Student: The target is a HIT domain-containing protein from Actinomycetota. What is its site like?

Tutor: It is mostly loops and a short helical stretch, with hydrophobic side chains flanked by acidic ones. All structures and binding outcomes here are computed, not measured.

Student: The target sequence is: MSDCLFCRIIEGEIPSKFVYEDETAVAFLDINPWQQGHTLVVPRRHVADALEDPTALAEITPAIGAVGNLLKKKLGASACNILSNAGADSGQEVFHLHVHVLPRYADNPGISNMRGPISDDLDQVHSRITAKR

The starting design, a 72-residue minibinder, is: SRPSLEKAEKLFKKFYSEAKTEKDKSALEFLFDRLKKLDEEGEPGDAEYRVTLRYMIVIFGGSPGEFEKVFQ

How do they meet?

Tutor: The binder's helix 2 lies against target Asp3, Leu5, Arg8 and Ile14. Its helix 3 covers target Ile9, Pro15, Ile31 and Asn32 and reaches Glu93 and Val94. This design is the initial incumbent, the best so far, which each step modifies and is compared with.

Student: What does E48D + R54L do?

Tutor: Predicted affinity is much lower. Both swaps are in helix 3. Asp48 still grazes target Glu93 but no longer Phe95, while Leu54 rests on target Ile31 and Asn32 as Arg54 does. Such similar contacts don't explain the drop.

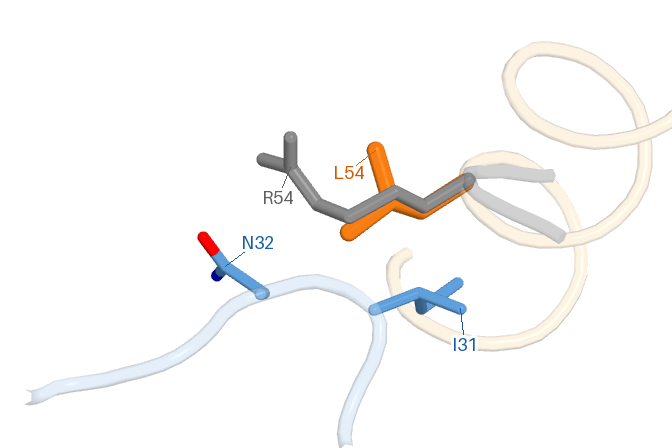
R54L beside target Ile31 and Asn32, with the old side chain gray, the new one orange and target residues blue. In every panel, a dashed line is a polar contact in that particular model; the text goes by what most predictions agree on, which may be fewer bonds.

Student: And L31P + F60Q?

Tutor: The modelled interaction gets weaker. Binder Leu31 packs against target Ile14, whereas proline loses that contact and may distort helix 2. Gln60 gives up a faint touch on target Pro15. Some packing appears elsewhere, but binder Lys23 loses its hydrogen bond to target Gly12, and Val58 leaves target Ile31.

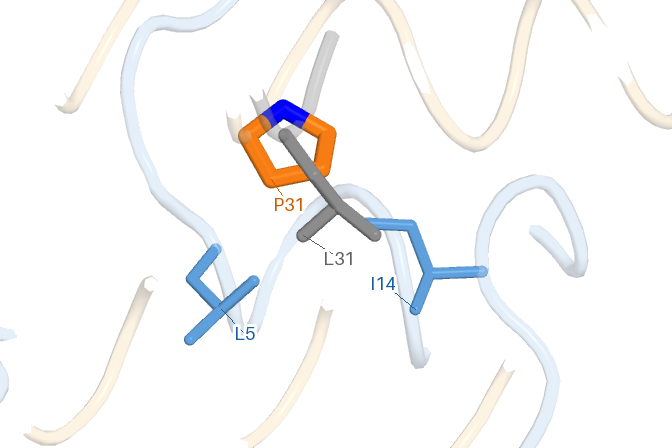
L31P with target Leu5 and Ile14.

Student: What about A47G + P64N?

Tutor: This pair is predicted to strengthen binding. Asn64, in helix 4, hydrogen-bonds to the backbone of target Ile31, where proline has no steady contact and no donor to offer. Gly47 in helix 3 touches target Glu93 less than alanine does, and binder Arg50 gains a salt bridge to that glutamate, perhaps through the extra room. Either swap could be responsible, and both enter the incumbent.

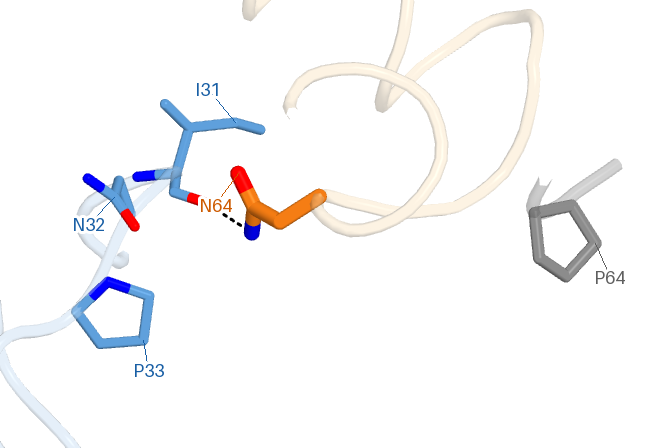
P64N near target Ile31, Asn32 and Pro33, with the old binder laid onto the new pose.

Student: How does F30W + F71M fare?

Tutor: It is expected to be a stronger binder, and becomes the incumbent. In helix 2, Trp30 keeps phenylalanine's contacts with target Asp3, Leu5, Arg8 and Ile14 and adds Cys4. The broader ring plausibly covers this patch more fully. Position 71 in helix 4 has no steady target contact either way, though an indirect contribution remains possible.

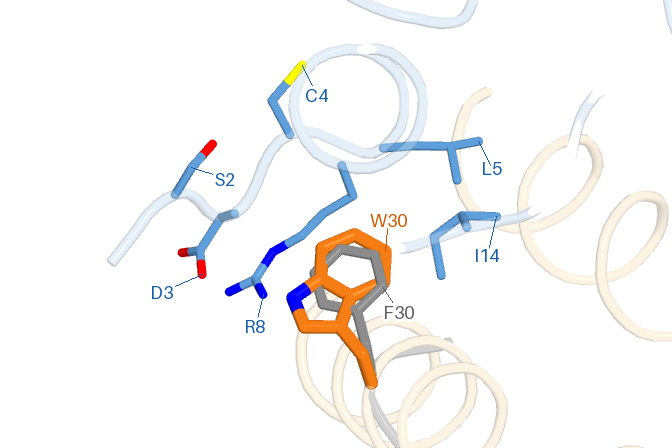
F30W among target Asp3, Cys4, Leu5, Arg8 and Ile14.

Student: What happens with T52W + F60Y?

Tutor: The modelled interaction gets far weaker. In helix 3, Trp52 turns a faint touch on target Leu5 into packing, and Tyr60 gains target Pro15. However, binder Arg34 loses its packing and backbone hydrogen bond at target Asp3, and Glu48 loses the backbone hydrogen bond it has with target Glu93 in the incumbent. The added bulk may push these anchors apart.

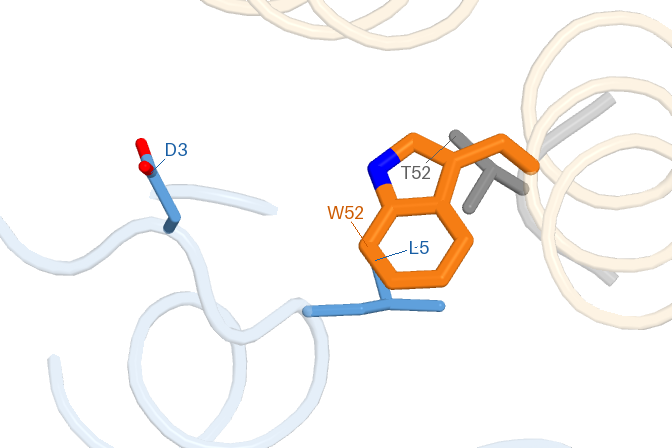
T52W beside target Asp3 and Leu5.

Student: And R54M + I59G?

Tutor: Predicted affinity falls sharply. In the incumbent, Arg54 lies on target Ile31 and Asn32, and Ile59 on target Pro15. Glycine removes a hydrophobic side chain and could loosen helix 3, but the variant has no reliable pose, so its contacts can't be read.

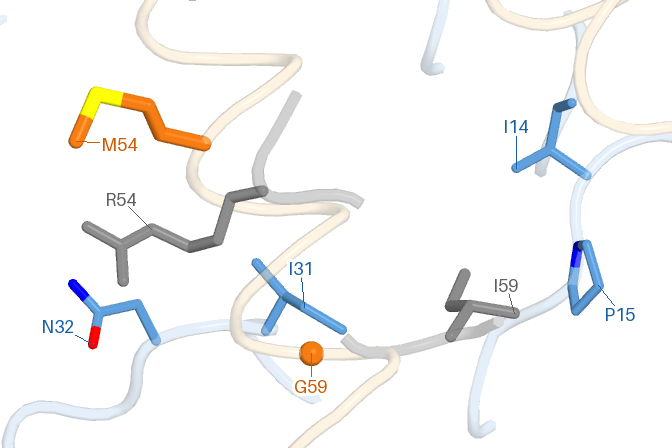
I59G + R54M laid onto the incumbent's pose, near target Ile14, Pro15, Ile31 and Asn32.

Student: What comes of R54V + F60N?

Tutor: A much weaker binder is expected. The short Val54 keeps target Ile31 but misses Asn32, and position 60 has no steady contact before or after. Binder Tyr55 gains target Ile14, yet Asn64 loses its hydrogen bond. Arginine's reach may help seat this edge of the interface.

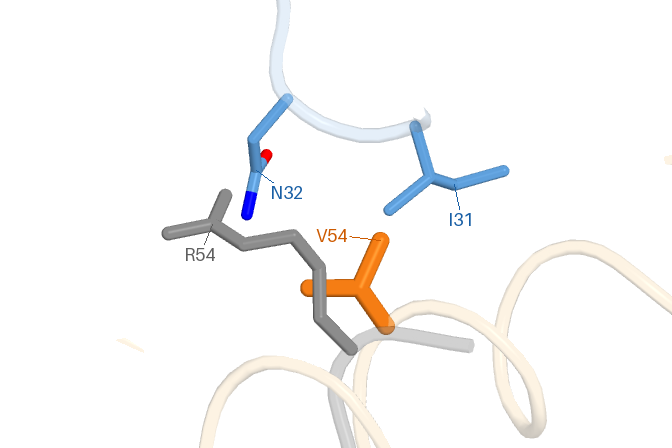
R54V with target Ile31 and Asn32.

Student: How about K37R + Y55R?

Tutor: These swaps are predicted to weaken binding. Arg37 in helix 2 preserves lysine's salt bridge to target Asp3. Arg55 in helix 3 retains tyrosine's packing on target Leu5, Ile9 and Ile31, adds Ile14 and hydrogen-bonds to the Pro15 backbone. Burying a charge among hydrophobic side chains may cost more than those gains return.

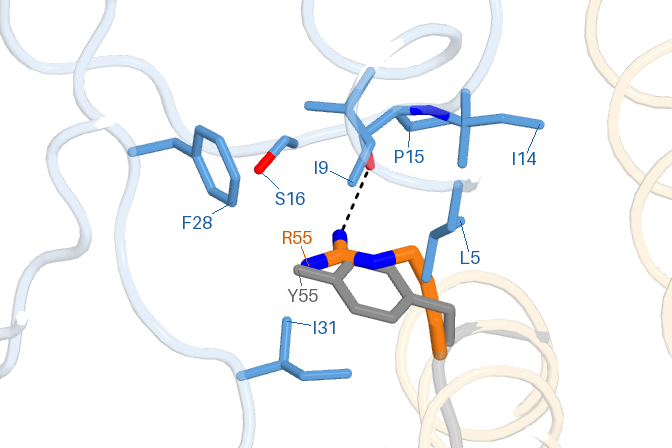
Y55R amid target Leu5, Ile9, Ile14, Pro15 and Ile31.

Student: What does K37Y + R54S give?

Tutor: Predicted affinity is lower. Neutral Tyr37 forfeits the salt bridge to target Asp3, and binder Arg34 stops packing there. Little Ser54 only brushes target Ile31 and misses Asn32, and the hydrogen bond from binder Asn64 disappears. Both regions lose contacts, so either could account for it.

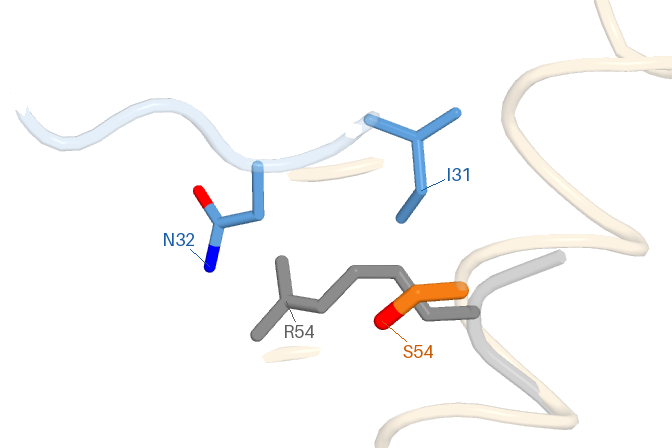
R54S next to target Ile31 and Asn32.

Student: And K23E + R54S?

Tutor: The modelled interaction weakens. Lys23 in helix 2 donates a hydrogen bond to the backbone of target Gly12, which a glutamate side chain cannot do. Ser54 again hardly reaches target Ile31, and Asn64 again loses its bond. New packing of binder Phe67 on target Asn32 apparently doesn't compensate.

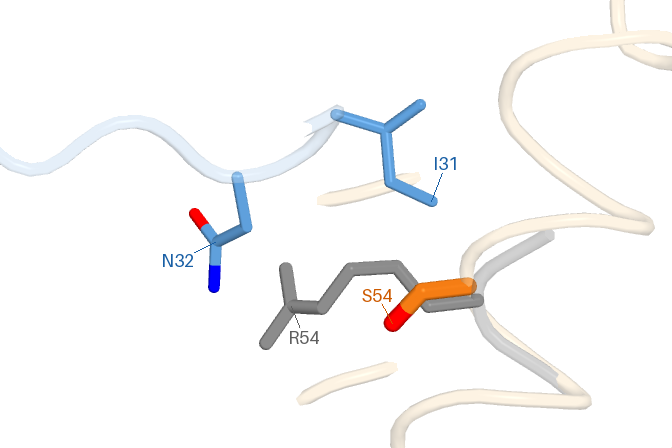
R54S and target residues Ile31 and Asn32.

Student: What is the effect of W30M + G47E?

Tutor: It is predicted to weaken binding greatly. Met30 keeps target Arg8 and finds Glu13, but abandons Asp3, Cys4, Leu5 and Ile14. Glu47 presses a negative charge against target Glu93, which loses its bonds to binder Glu48 and Arg50. Binder Lys23 also lets go of target Gly12. Lost coverage and repulsion probably both matter.

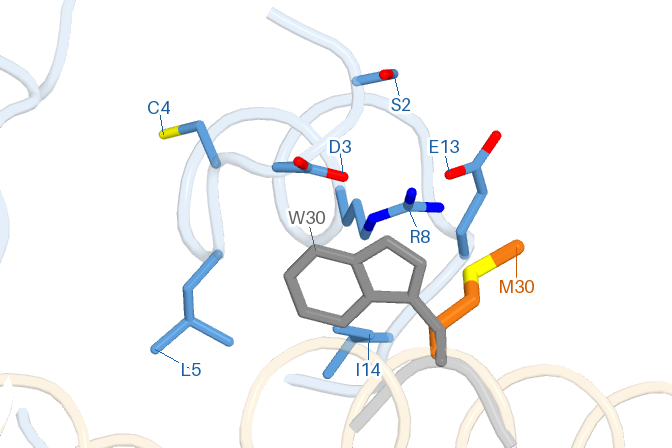
W30M with target Asp3, Cys4, Leu5, Arg8, Glu13 and Ile14.

Student: What about A27R + E48K?

Tutor: This is expected to be a weaker binder. Ala27 in helix 2 only skims target Glu13, Ile14 and Pro15, while arginine bonds to the backbone of the first and packs on the other two. However, binder Lys23 loses its bond to neighbouring Gly12. Lys48 packs on target Phe95 but lacks the backbone bond to Glu93. The new contacts seem a poor trade.

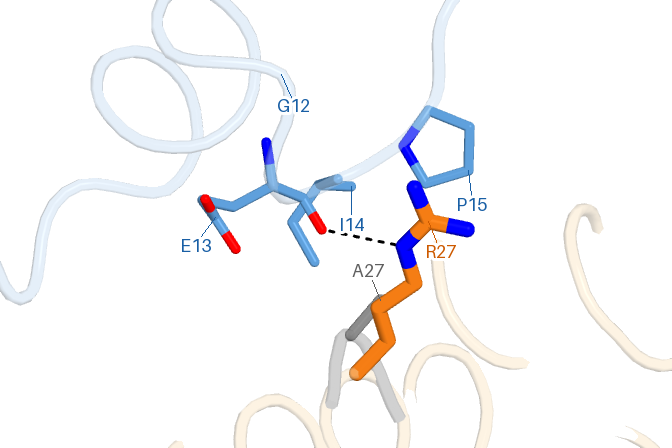
A27R along target Gly12, Glu13, Ile14 and Pro15.

Student: How does A27H + V58I do?

Tutor: Predicted affinity is far lower. His27 bonds to the backbone of target Glu13 and packs on Glu13 and Pro15, while binder Lys23 loses its bond once more. Both larger residues at 27 may therefore crowd this loop. Ile58 in helix 3 contacts target Ile31 as valine does, leaving the size of the drop unexplained.

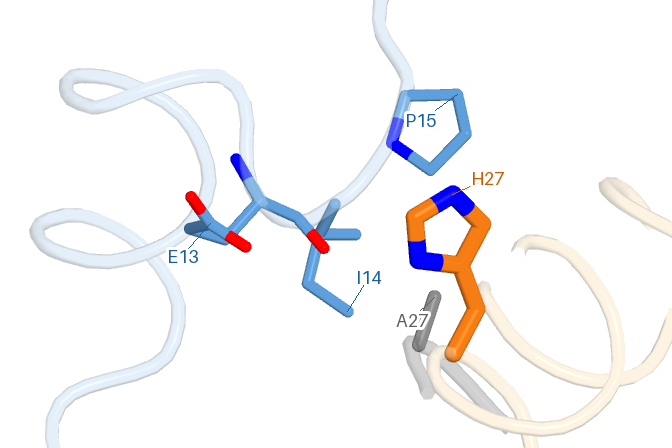
A27H against target Glu13, Ile14 and Pro15.

Student: And R34V + V58M?

Tutor: The modelled interaction is weaker. Arg34 in helix 2 holds target Asp3 by a salt bridge, a backbone hydrogen bond and packing, whereas short, uncharged valine scarcely reaches it. Met58 stays on target Ile31, but binder Asn64 loses its bond there, so both swaps may contribute.

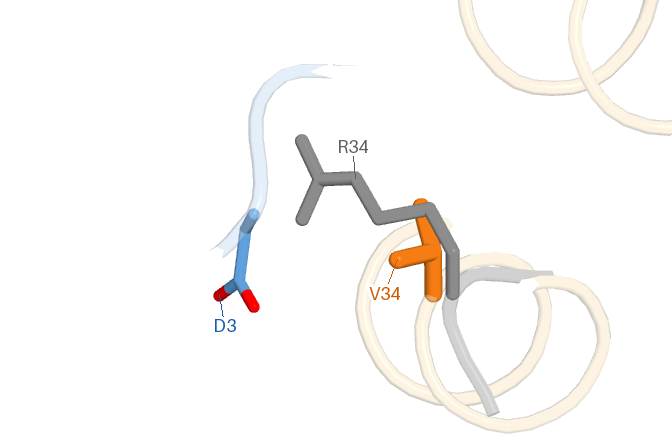
R34V facing target Asp3.

Student: What happens with R54M + F60L?

Tutor: Binding is predicted to weaken sharply, and no trustworthy pose emerges. Arg54 contacts target Ile31 and Asn32 in the incumbent, while Phe60 has no steady target contact, though it might support the fold. Both Met54 variants lack a dependable pose, which points to that swap without isolating it.

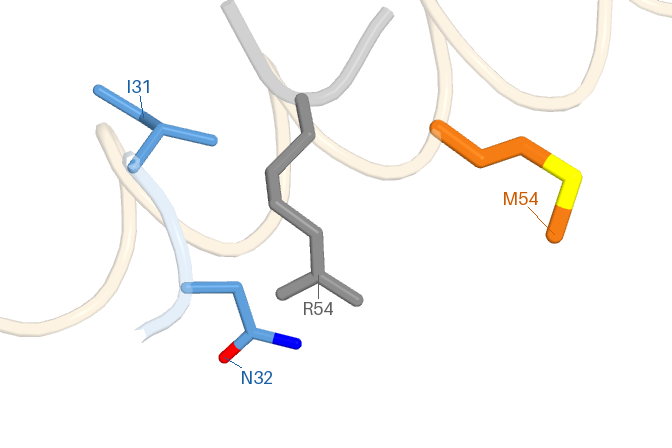
R54M near target Ile31 and Asn32, with the variant laid onto the incumbent's pose.

Student: How about E48D + Y55L?

Tutor: It is expected to be a far weaker binder. Asp48 keeps the backbone bond to target Glu93. Leu55 keeps target Leu5 and Ile31 but trades Ile9 for Ile14, perhaps filling the patch less well than an aromatic ring. E48D also features in the other large drop alongside R54L, so tyrosine's loss may not be the whole cause.

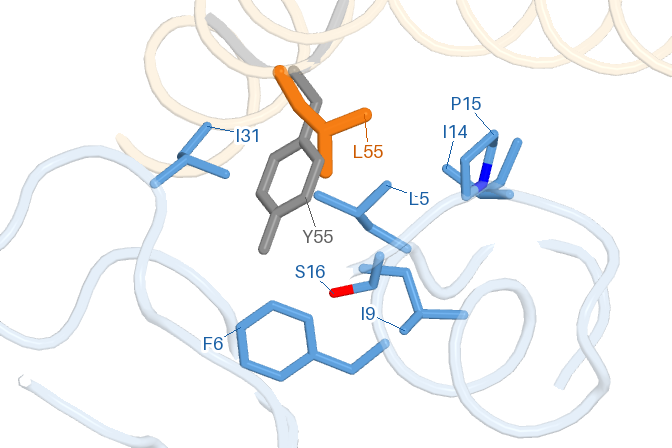
Y55L among target Leu5, Ile9, Ile14 and Ile31.

Student: Which design is best overall?

Tutor: The one carrying A47G + P64N and F30W + F71M. Its predicted affinity is far higher than the starting design's, and its interface is confidently modelled. Its sequence is: SRPSLEKAEKLFKKFYSEAKTEKDKSALEWLFDRLKKLDEEGEPGDGEYRVTLRYMIVIFGGSNGEFEKVMQ

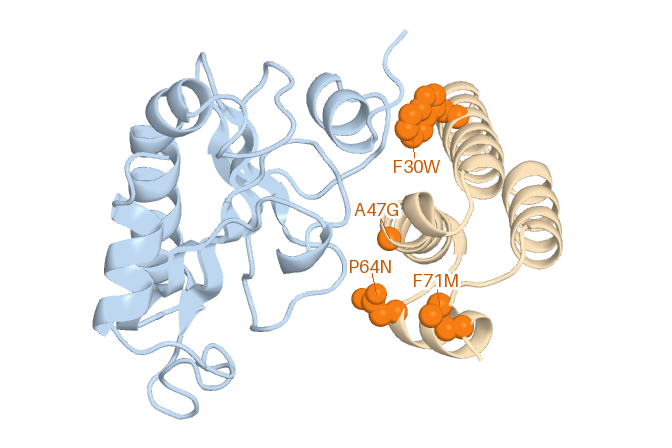
The final complex, with the target pale blue, the binder pale orange and side chains that differ from the start as orange spheres.

Student: What does this target want from a binder?

Tutor: The predictions favor a hydrophobic centre with polar anchors around it, though paired swaps make each position's role an inference. The centre takes a broad aromatic at binder position 30, over target Cys4, Leu5 and Ile14, and tyrosine at 55, over target Leu5, Ile9 and Ile31. Binder Leu31, Val51, Val58 and Ile59 complete the packing.

Around that, they favor positive Arg34 and Lys37 at target Asp3, and Arg50 at target Glu93 with a tiny residue at 47. Binder Lys23, Glu48 and Asn64 supply hydrogen bonds to the target backbone. Arg54 is worth keeping against target Ile31 and Asn32, since every variant replacing it has lower predicted affinity.

They disfavor negative charge at 47, positive charge at 55, proline in helix 2, and extra bulk at 27 or 52, where new contacts come with the loss of existing anchors.